# Mutating a helical minibinder against bacterial glutaredoxin

A proline, lodged with a tyrosine between two cysteines, marks the site that this 74-residue minibinder covers on a bacterial glutaredoxin. Every structure and change in binding described here is a prediction, with nothing measured.

Target sequence: MASVIIYTTNSCPYCKAAKNLLHSKGIPYQEINVEEDQTKRKWLTQVTGQRTVPQIFINDKSIGGFQELSELDQEGKLDGMLV

Starting binder: SNKSKKSERRRRRNRELLEILIEVLKEAKETKKFTEDDLDDLETFLENHKDSDPELAEEAEKLFEEVKEIFKSR

Predicted starting complex, target first:
């Protein structure tokens, strides 16, 4: 079974947009809020090269944030990654 | 045409993002739980997308100003 993890903070419109997209596609995901977790935020930056949220992983592979998720969906690639 | 279809999808996505911004701003106004960094991020988000729909942008700007007033009163 495919896994989707999204790292978020509070009051984050792009995080909400990413979750809305996942919901609209019927894709289950785990949300990890890192607002108060500086250790996890540092780890995310080291792993992805990006310090911003959301940070989305599909099957343990970083795909980036909302823009990248949206592009995968528009290209018809997202459903194939999760079946 | 591809340009027309691409432009229409971009406008629809940007409208959806503005609607999401409005929803986030309403939540911030109701809960009053947000930081100065949150305000900076919300302002940037608004600037990035406000040209997509003038009526939604006006509503978002009004809400953003209300949230800013709440921050100043804290």
């Amino acid at each position: 079974m495919a896994s989707v993890i999204i790292y978020t903070t509070n009051s984050c419109p792009y995080c909400k947009a990413a979750k809305n997209l996942l919901h609209s596609k019927g894709i289950p995901y785990q949300e990890i809020n890192v607002e108060e977790d500086q250790t996890k935020r540092k780890w995310l930056t080291q792993v992805t090269g990006q310090r911003t949220v959301p940070q989305i992983f599909i099957n343990d592979k970083s795909i980036g944030g909302f823009q990248e998720l949206s592009e995968l969906d528009q290209e018809g690639k997202l459903d194939g990654m999760l079946v | 045409s591809n340009k027309s279809k691409k432009s229409e999808r971009r406008r629809r996505r940007n409208r959806e993002l503005l609607e999401i911004l409005i929803e986030v701003l309403k939540e911030a106004k109701e809960t009053k739980k947000f930081t100065e960094d949150d305000l900076d991020d919300l302002e940037t988000f608004l600037e990035n997308h406000k040209d997509s729909d003038p009526e939604l942008a006006e509503e978002a700007e009004k809400l953003f100003e209300e949230v800013k007033e709440i921050f100043k009163s804290r």

Target residues are always labelled as such; all others belong to the binder. At the start, Ile20 and Val24 on helix 1 and Leu42 and Phe45 on helix 2 surround target Pro13. Leu17 rests on target Phe66, Glu23 and Glu27 form salt bridges with target Lys16, and His49 hydrogen-bonds to target Tyr14.

## 1. Positions 20 and 33

Leucine in place of Ile20 and glutamate in place of Lys33 leave predicted binding about the same. Leu20 keeps target Lys16 and Ala17 but lets go of target Pro13, while loop residue 33 still only grazes target Ser11. Leu17 gains target Tyr14 and Asp41 pairs with target Arg51, perhaps compensating. The starting design remains the current lead.

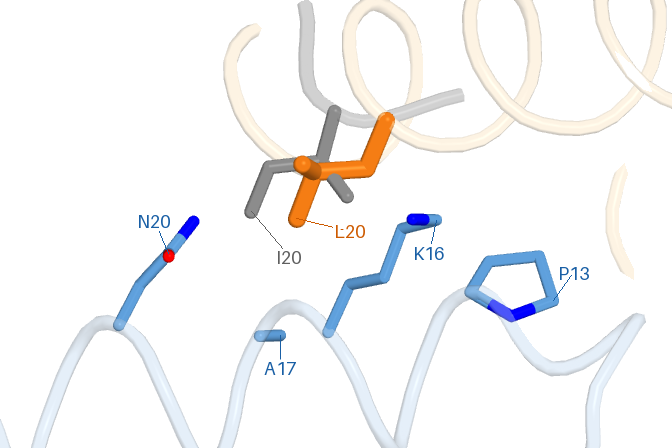
Leucine (orange) in place of Ile20 (gray), with target Pro13, Lys16, Ala17 and Asn20 (blue). In every panel, a dashed line is a polar contact in that particular model; the text follows the consensus of the predictions, so the two can differ.

## 2. Positions 13, 17 and 33

With histidine in place of Arg13, valine in place of Leu17 and leucine in place of Lys33, the variant underperforms badly in silico. It has no reliable placement on the target. Valine may be too short to reach target Phe66, but that effect is not isolated.

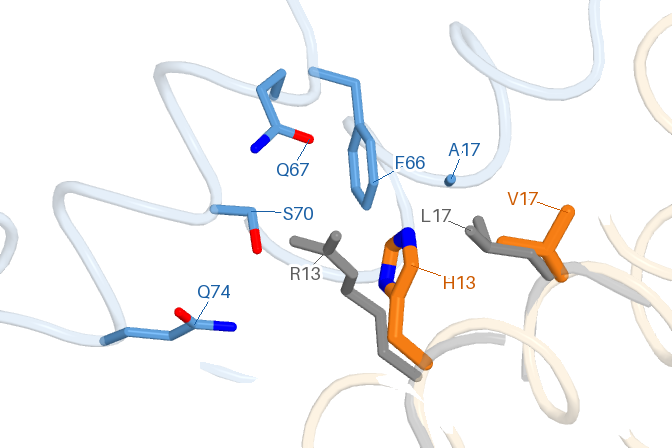
Histidine in place of Arg13 and valine in place of Leu17, overlaid on the earlier pose near target Phe66, Ser70 and Gln74.

## 3. Positions 37 and 42

A variant with glutamate in place of Asp37 and tyrosine in place of Leu42 is predicted to bind more tightly. On helix 2, the longer acid reaches target Arg41 for a salt bridge that aspartate lacks. Tyr42 preserves packing against target Pro13 and adds a hydrogen bond to target Ser11. Either mutation could explain the gain. Meanwhile, Leu21 meets target Pro13 and Asn48 bonds to target Tyr14, while Val24 and Asp38 leave target Ser11. Both mutations enter the current lead.

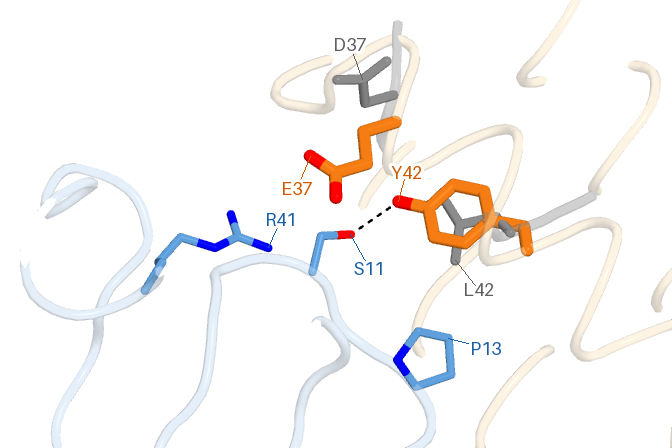
Tyrosine in place of Leu42 and glutamate in place of Asp37, with target Ser11, Pro13 and Arg41.

## 4. Positions 20 and 45

Phenylalanine in place of Ile20 and tyrosine in place of Phe45 make predicted binding much weaker. Both keep their partners, and Phe20 also reaches target Asn20. However, Glu37 loses its salt bridge, Tyr42 its packing on target Pro13 and Asn48 its hydrogen bond, suggesting that the added bulk displaces helix 2.

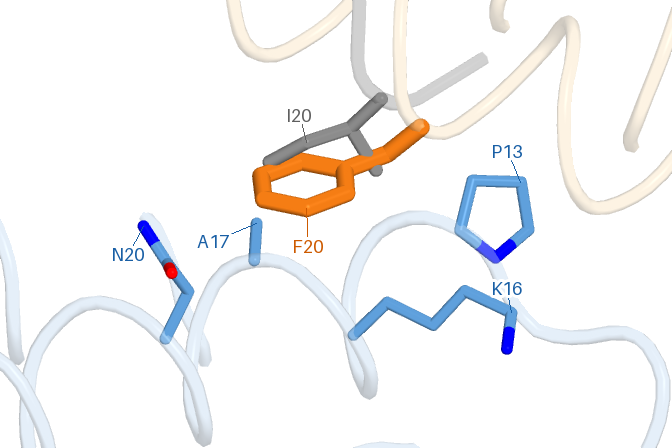
Phenylalanine in place of Ile20, with target Lys16, Ala17 and Asn20.

## 5. Position 41

With serine in place of Asp41, the variant outperforms the current lead in silico and replaces it. On helix 2, aspartate has no stable partner, and serine merely brushes target Ser11 and Pro13. A small neutral side chain plausibly costs less than a charged one to shield from water here.

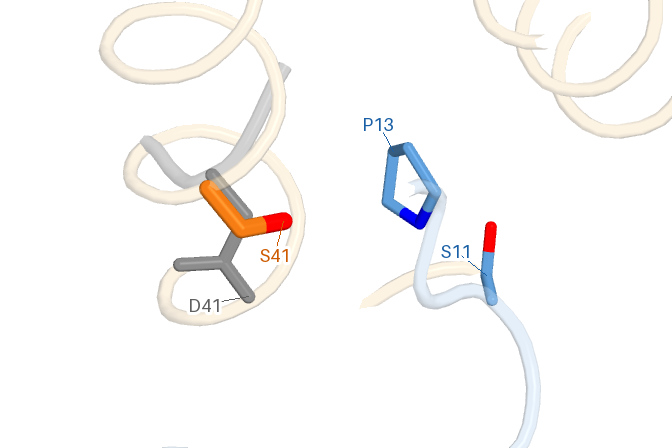
Serine in place of Asp41, beside target Ser11 and Pro13.

## 6. Positions 32, 43 and 49

Combining glycine in place of Lys32, threonine in place of Glu43 and tyrosine in place of His49 weakens predicted binding. Positions 32 and 43 make no lasting target contact. His49 packs against target Tyr14 and hydrogen-bonds to it, whereas the larger tyrosine only skims target Tyr14 and Phe66, a likely cost. Arg13 also loses target Ser70 and Asp73, and Tyr42 its packing on target Ser11.

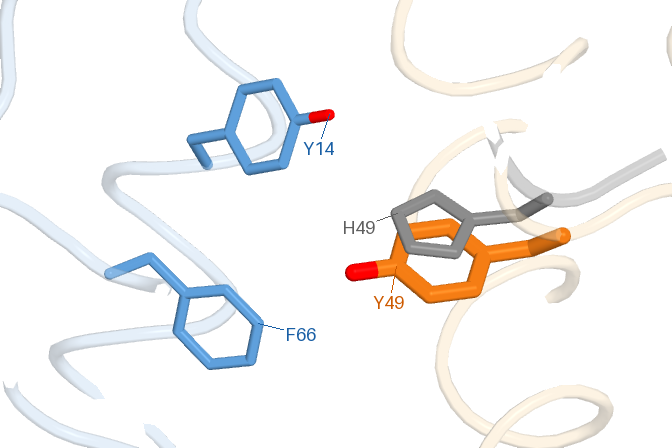
Tyrosine in place of His49, with target Tyr14 and Phe66.

## 7. Positions 20, 23 and 45

Glycine in place of Ile20, lysine in place of Glu23 and leucine in place of Phe45 yield far weaker predicted binding. No dependable pose emerges, and each mutation is suspect. Glycine removes the side chain covering target Ala17, lysine puts positive charge opposite target Lys16, and leucine takes away the ring against target Pro13 and Tyr14.

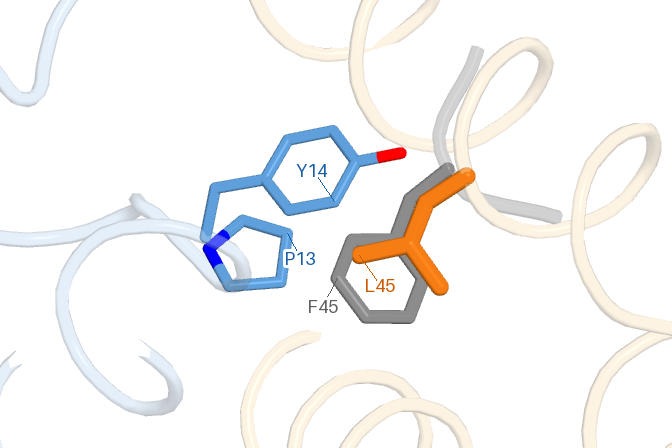
Leucine in place of Phe45, with target Pro13 and Tyr14.

## 8. Positions 13, 24 and 37

Carrying lysine in place of Arg13, proline in place of Val24 and lysine in place of Glu37, this variant greatly underperforms in silico. Its pose is too uncertain to assign contacts. Proline probably distorts helix 1 where it meets target Pro13, and Lys37 would repel target Arg41.

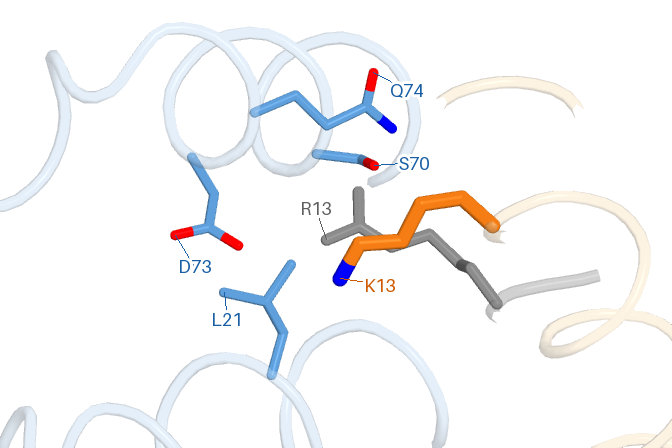
Lysine in place of Arg13, with target Ser70, Asp73 and Gln74.

## 9. Positions 17 and 38

With isoleucine in place of Leu17 and glutamine in place of Asp38, the design is predicted to bind much more weakly. Ile17 still meets target Phe66, and Gln38 trades an acid near target Glu35 for a hydrogen bond to the backbone of target Asn10. Losses elsewhere may outweigh this: Leu21 leaves target Pro13, Glu23 loses its salt bridge and Tyr42 its hydrogen bond.

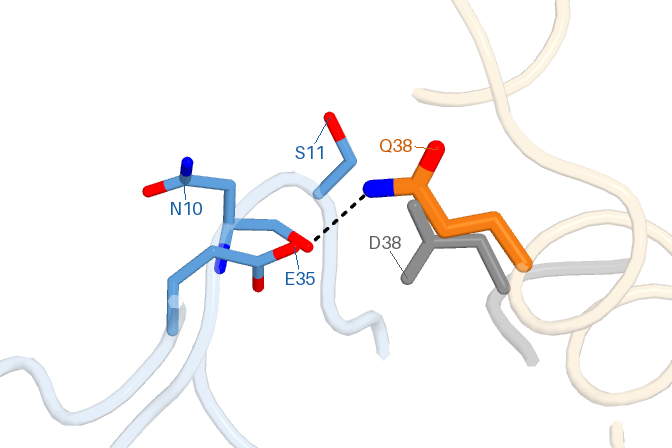
Glutamine in place of Asp38, with target Asn10, Ser11 and Glu35.

## 10. Position 44

Aspartate in place of Thr44 lowers predicted affinity. This previously unengaged helix 2 position now hydrogen-bonds to target Tyr14, while His49 stops doing so. The new bond therefore amounts to an exchange, and the added charge may be unwelcome.

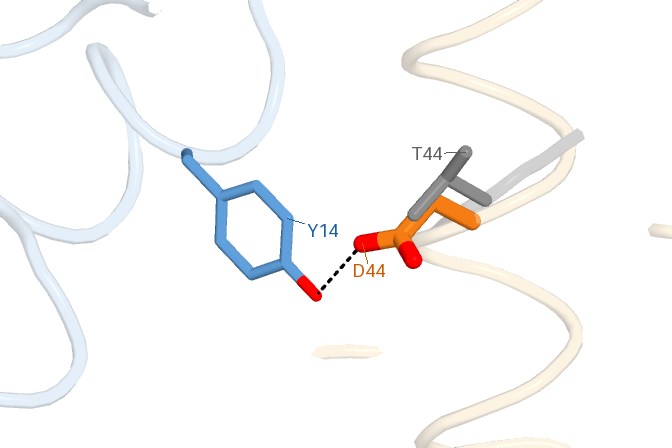
Aspartate in place of Thr44, beside target Tyr14.

## 11. Positions 24, 41 and 42

Isoleucine in place of Val24, lysine in place of Ser41 and serine in place of Tyr42 sharply reduce predicted binding. Ile24 extends its packing to target Ser11 and Lys16, but Ser42 loses the tyrosine's hold on target Ser11 and Pro13, and Lys41 brings like charge near target Arg41. Leu21 and His49 also lose packing. Lost coverage and repulsion probably both contribute.

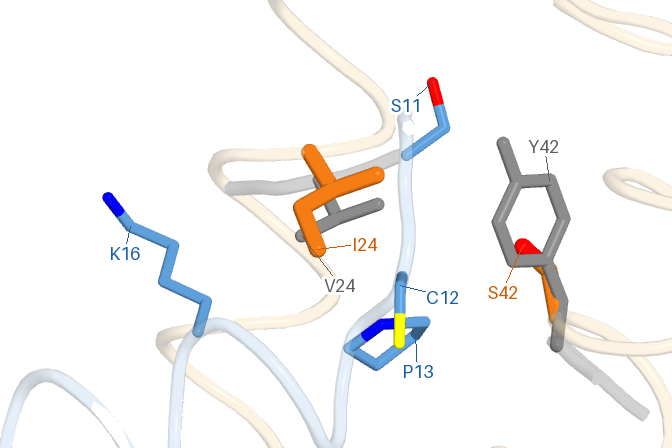
Isoleucine in place of Val24 and serine in place of Tyr42, with target Ser11, Pro13 and Lys16.

## 12. Positions 44 and 50

Pairing aspartate in place of Thr44 with glycine in place of Lys50, the variant underperforms heavily in silico. Neither position holds the target before or after, so contacts do not explain the drop. Glycine might loosen the loop following His49.

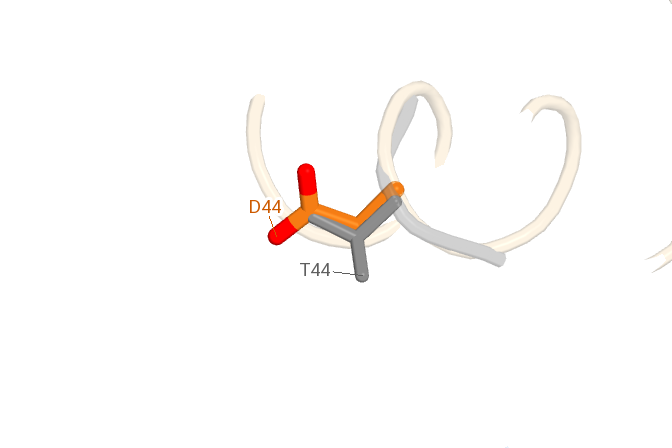
Aspartate in place of Thr44, with no target residue close enough to draw.

## 13. Position 3

Methionine in place of Lys3 leaves predicted binding essentially unchanged. Neither side chain engages the target from this early part of helix 1, and the current lead keeps lysine.

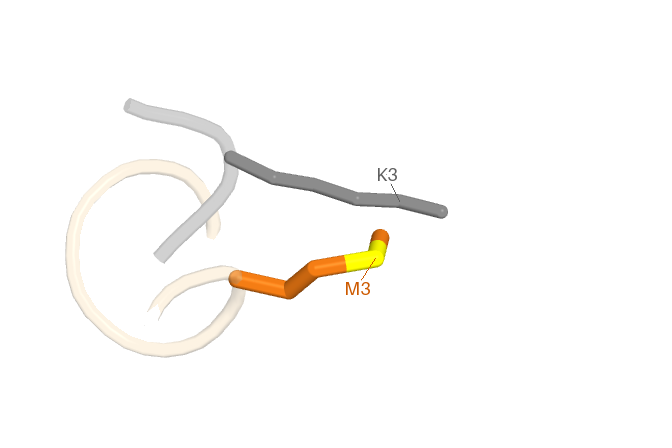
Methionine in place of Lys3, with no target residue nearby.

## 14. Positions 44 and 48

Aspartate in place of Thr44, together with arginine in place of Asn48, gives much weaker predicted binding. Asp44 finds no partner, and Arg48 only grazes target Tyr14, where asparagine makes a hydrogen bond. His49 also stops packing on that ring. These losses apparently outweigh Asp38 moving clear of target Glu35.

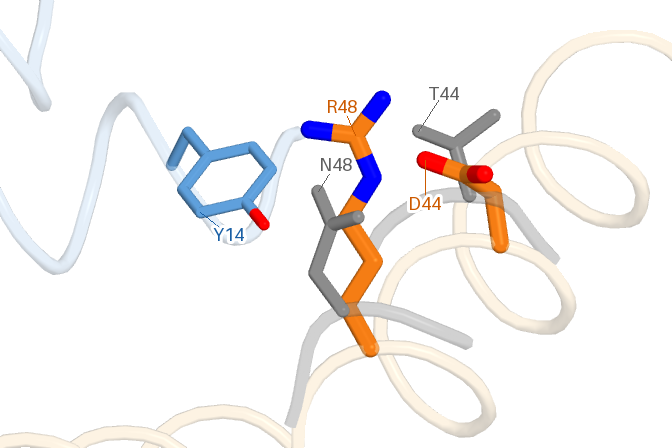
Arginine in place of Asn48 and aspartate in place of Thr44, with target Tyr14.

## 15. Positions 23, 33 and 38

With tryptophan in place of Glu23, asparagine in place of Lys33 and leucine in place of Asp38, predicted affinity falls steeply. Trp23 lies against target Lys16 but cannot form a salt bridge. Leu38 retains contact with target Ser11, which Asn33 does not reach. Arg13 and Glu37 lose their salt bridges and Tyr42 its hydrogen bond, suggesting that nonpolar bulk poorly replaces these polar pairings.

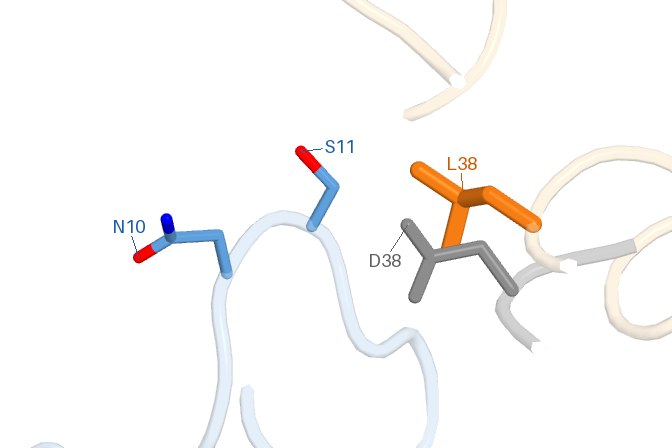
Leucine in place of Asp38, with target Asn10 and Ser11.

## 16. Positions 17 and 42

A variant with glutamine in place of Leu17 and histidine in place of Tyr42 is predicted to bind far more weakly. His42 still covers target Pro13 and bonds to target Ser11, now including its backbone. Polar Gln17 scarcely reaches target Phe66, making lost hydrophobic packing a plausible, though unisolated, cause. Arg13's salt bridge and His49's hydrogen bond also disappear.

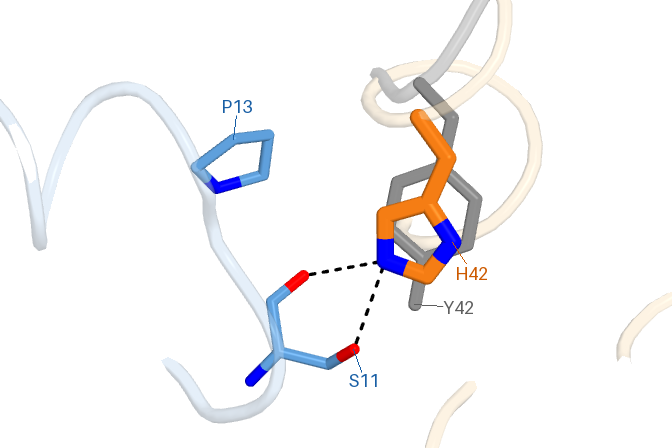
Histidine in place of Tyr42, with target Ser11 and Pro13.

## 17. Position 48

Arginine in place of Asn48, on its own, underperforms in silico. Both residues hydrogen-bond to target Tyr14 here, so contacts offer no clear explanation. The long, flexible arginine may be harder to hold in position, consistent with its glancing contact in variant 14.

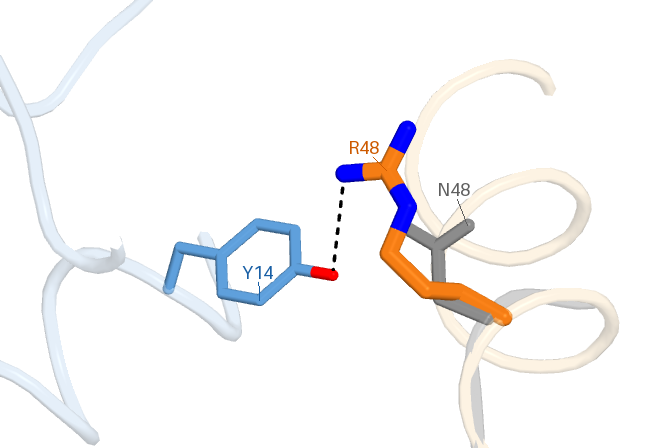
Arginine in place of Asn48, beside target Tyr14.

## 18. Positions 52, 61 and 74

With glycine in place of Ser52, glutamine in place of Glu61 and glutamine in place of Arg74, the design is predicted to bind more tightly. These positions, in a loop, helix 3 and the tail, have no stable target contact before or after, and Arg13 loses its bonds to target Ser70 and Asp73. The contacts leave the gain unexplained. All three mutations are kept.

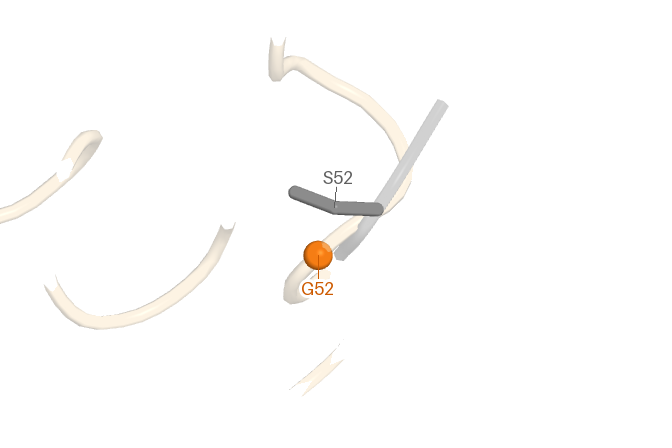
Glycine in place of Ser52, with no target residue nearby.

## The resulting design

Variant 18 is the best overall, adding its mutations to Glu37, Ser41 and Tyr42. It is predicted to bind far more tightly than the start, with a confidently modelled interface.

Final binder: SNKSKKSERRRRRNRELLEILIEVLKEAKETKKFTEEDLDSYETFLENHKDGDPELAEEAQKLFEEVKEIFKSQ

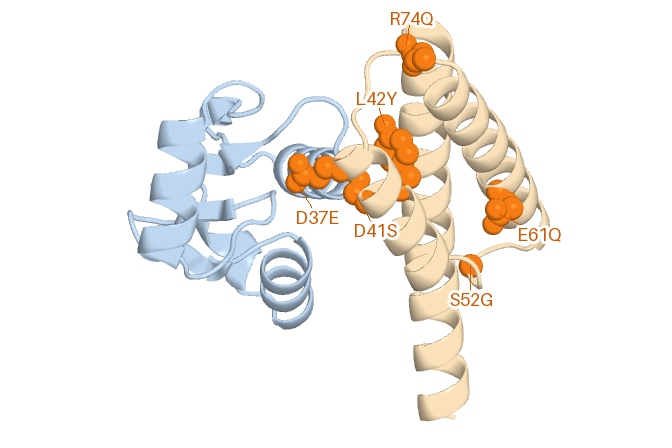
The final complex, with the target pale blue, the binder pale orange and side chains that differ from the start as orange spheres.

## What this target wants

The predictions favor hydrophobic cover for target Pro13 from Leu21, Val24, Tyr42 and Phe45, with the ring at 42 also hydrogen-bonding to target Ser11. Alongside, they favor aliphatic side chains: Leu17 against target Phe66, and Ile20 against target Lys16 and Ala17. Around this core, glutamates at 23 and 37 complement target Lys16 and Arg41, polar Asn48 and His49 bond to target Tyr14, and position 41 does best small and neutral.

Single mutations argue against aspartate at 41 or 44 and arginine at 48. Less certainly, because the mutations come in groups, the predictions disfavor lysine facing the target's basic residues, glycine or proline within helix 1, a polar residue at 17, bulky rings at 20 or 23, and loss of the ring at 42.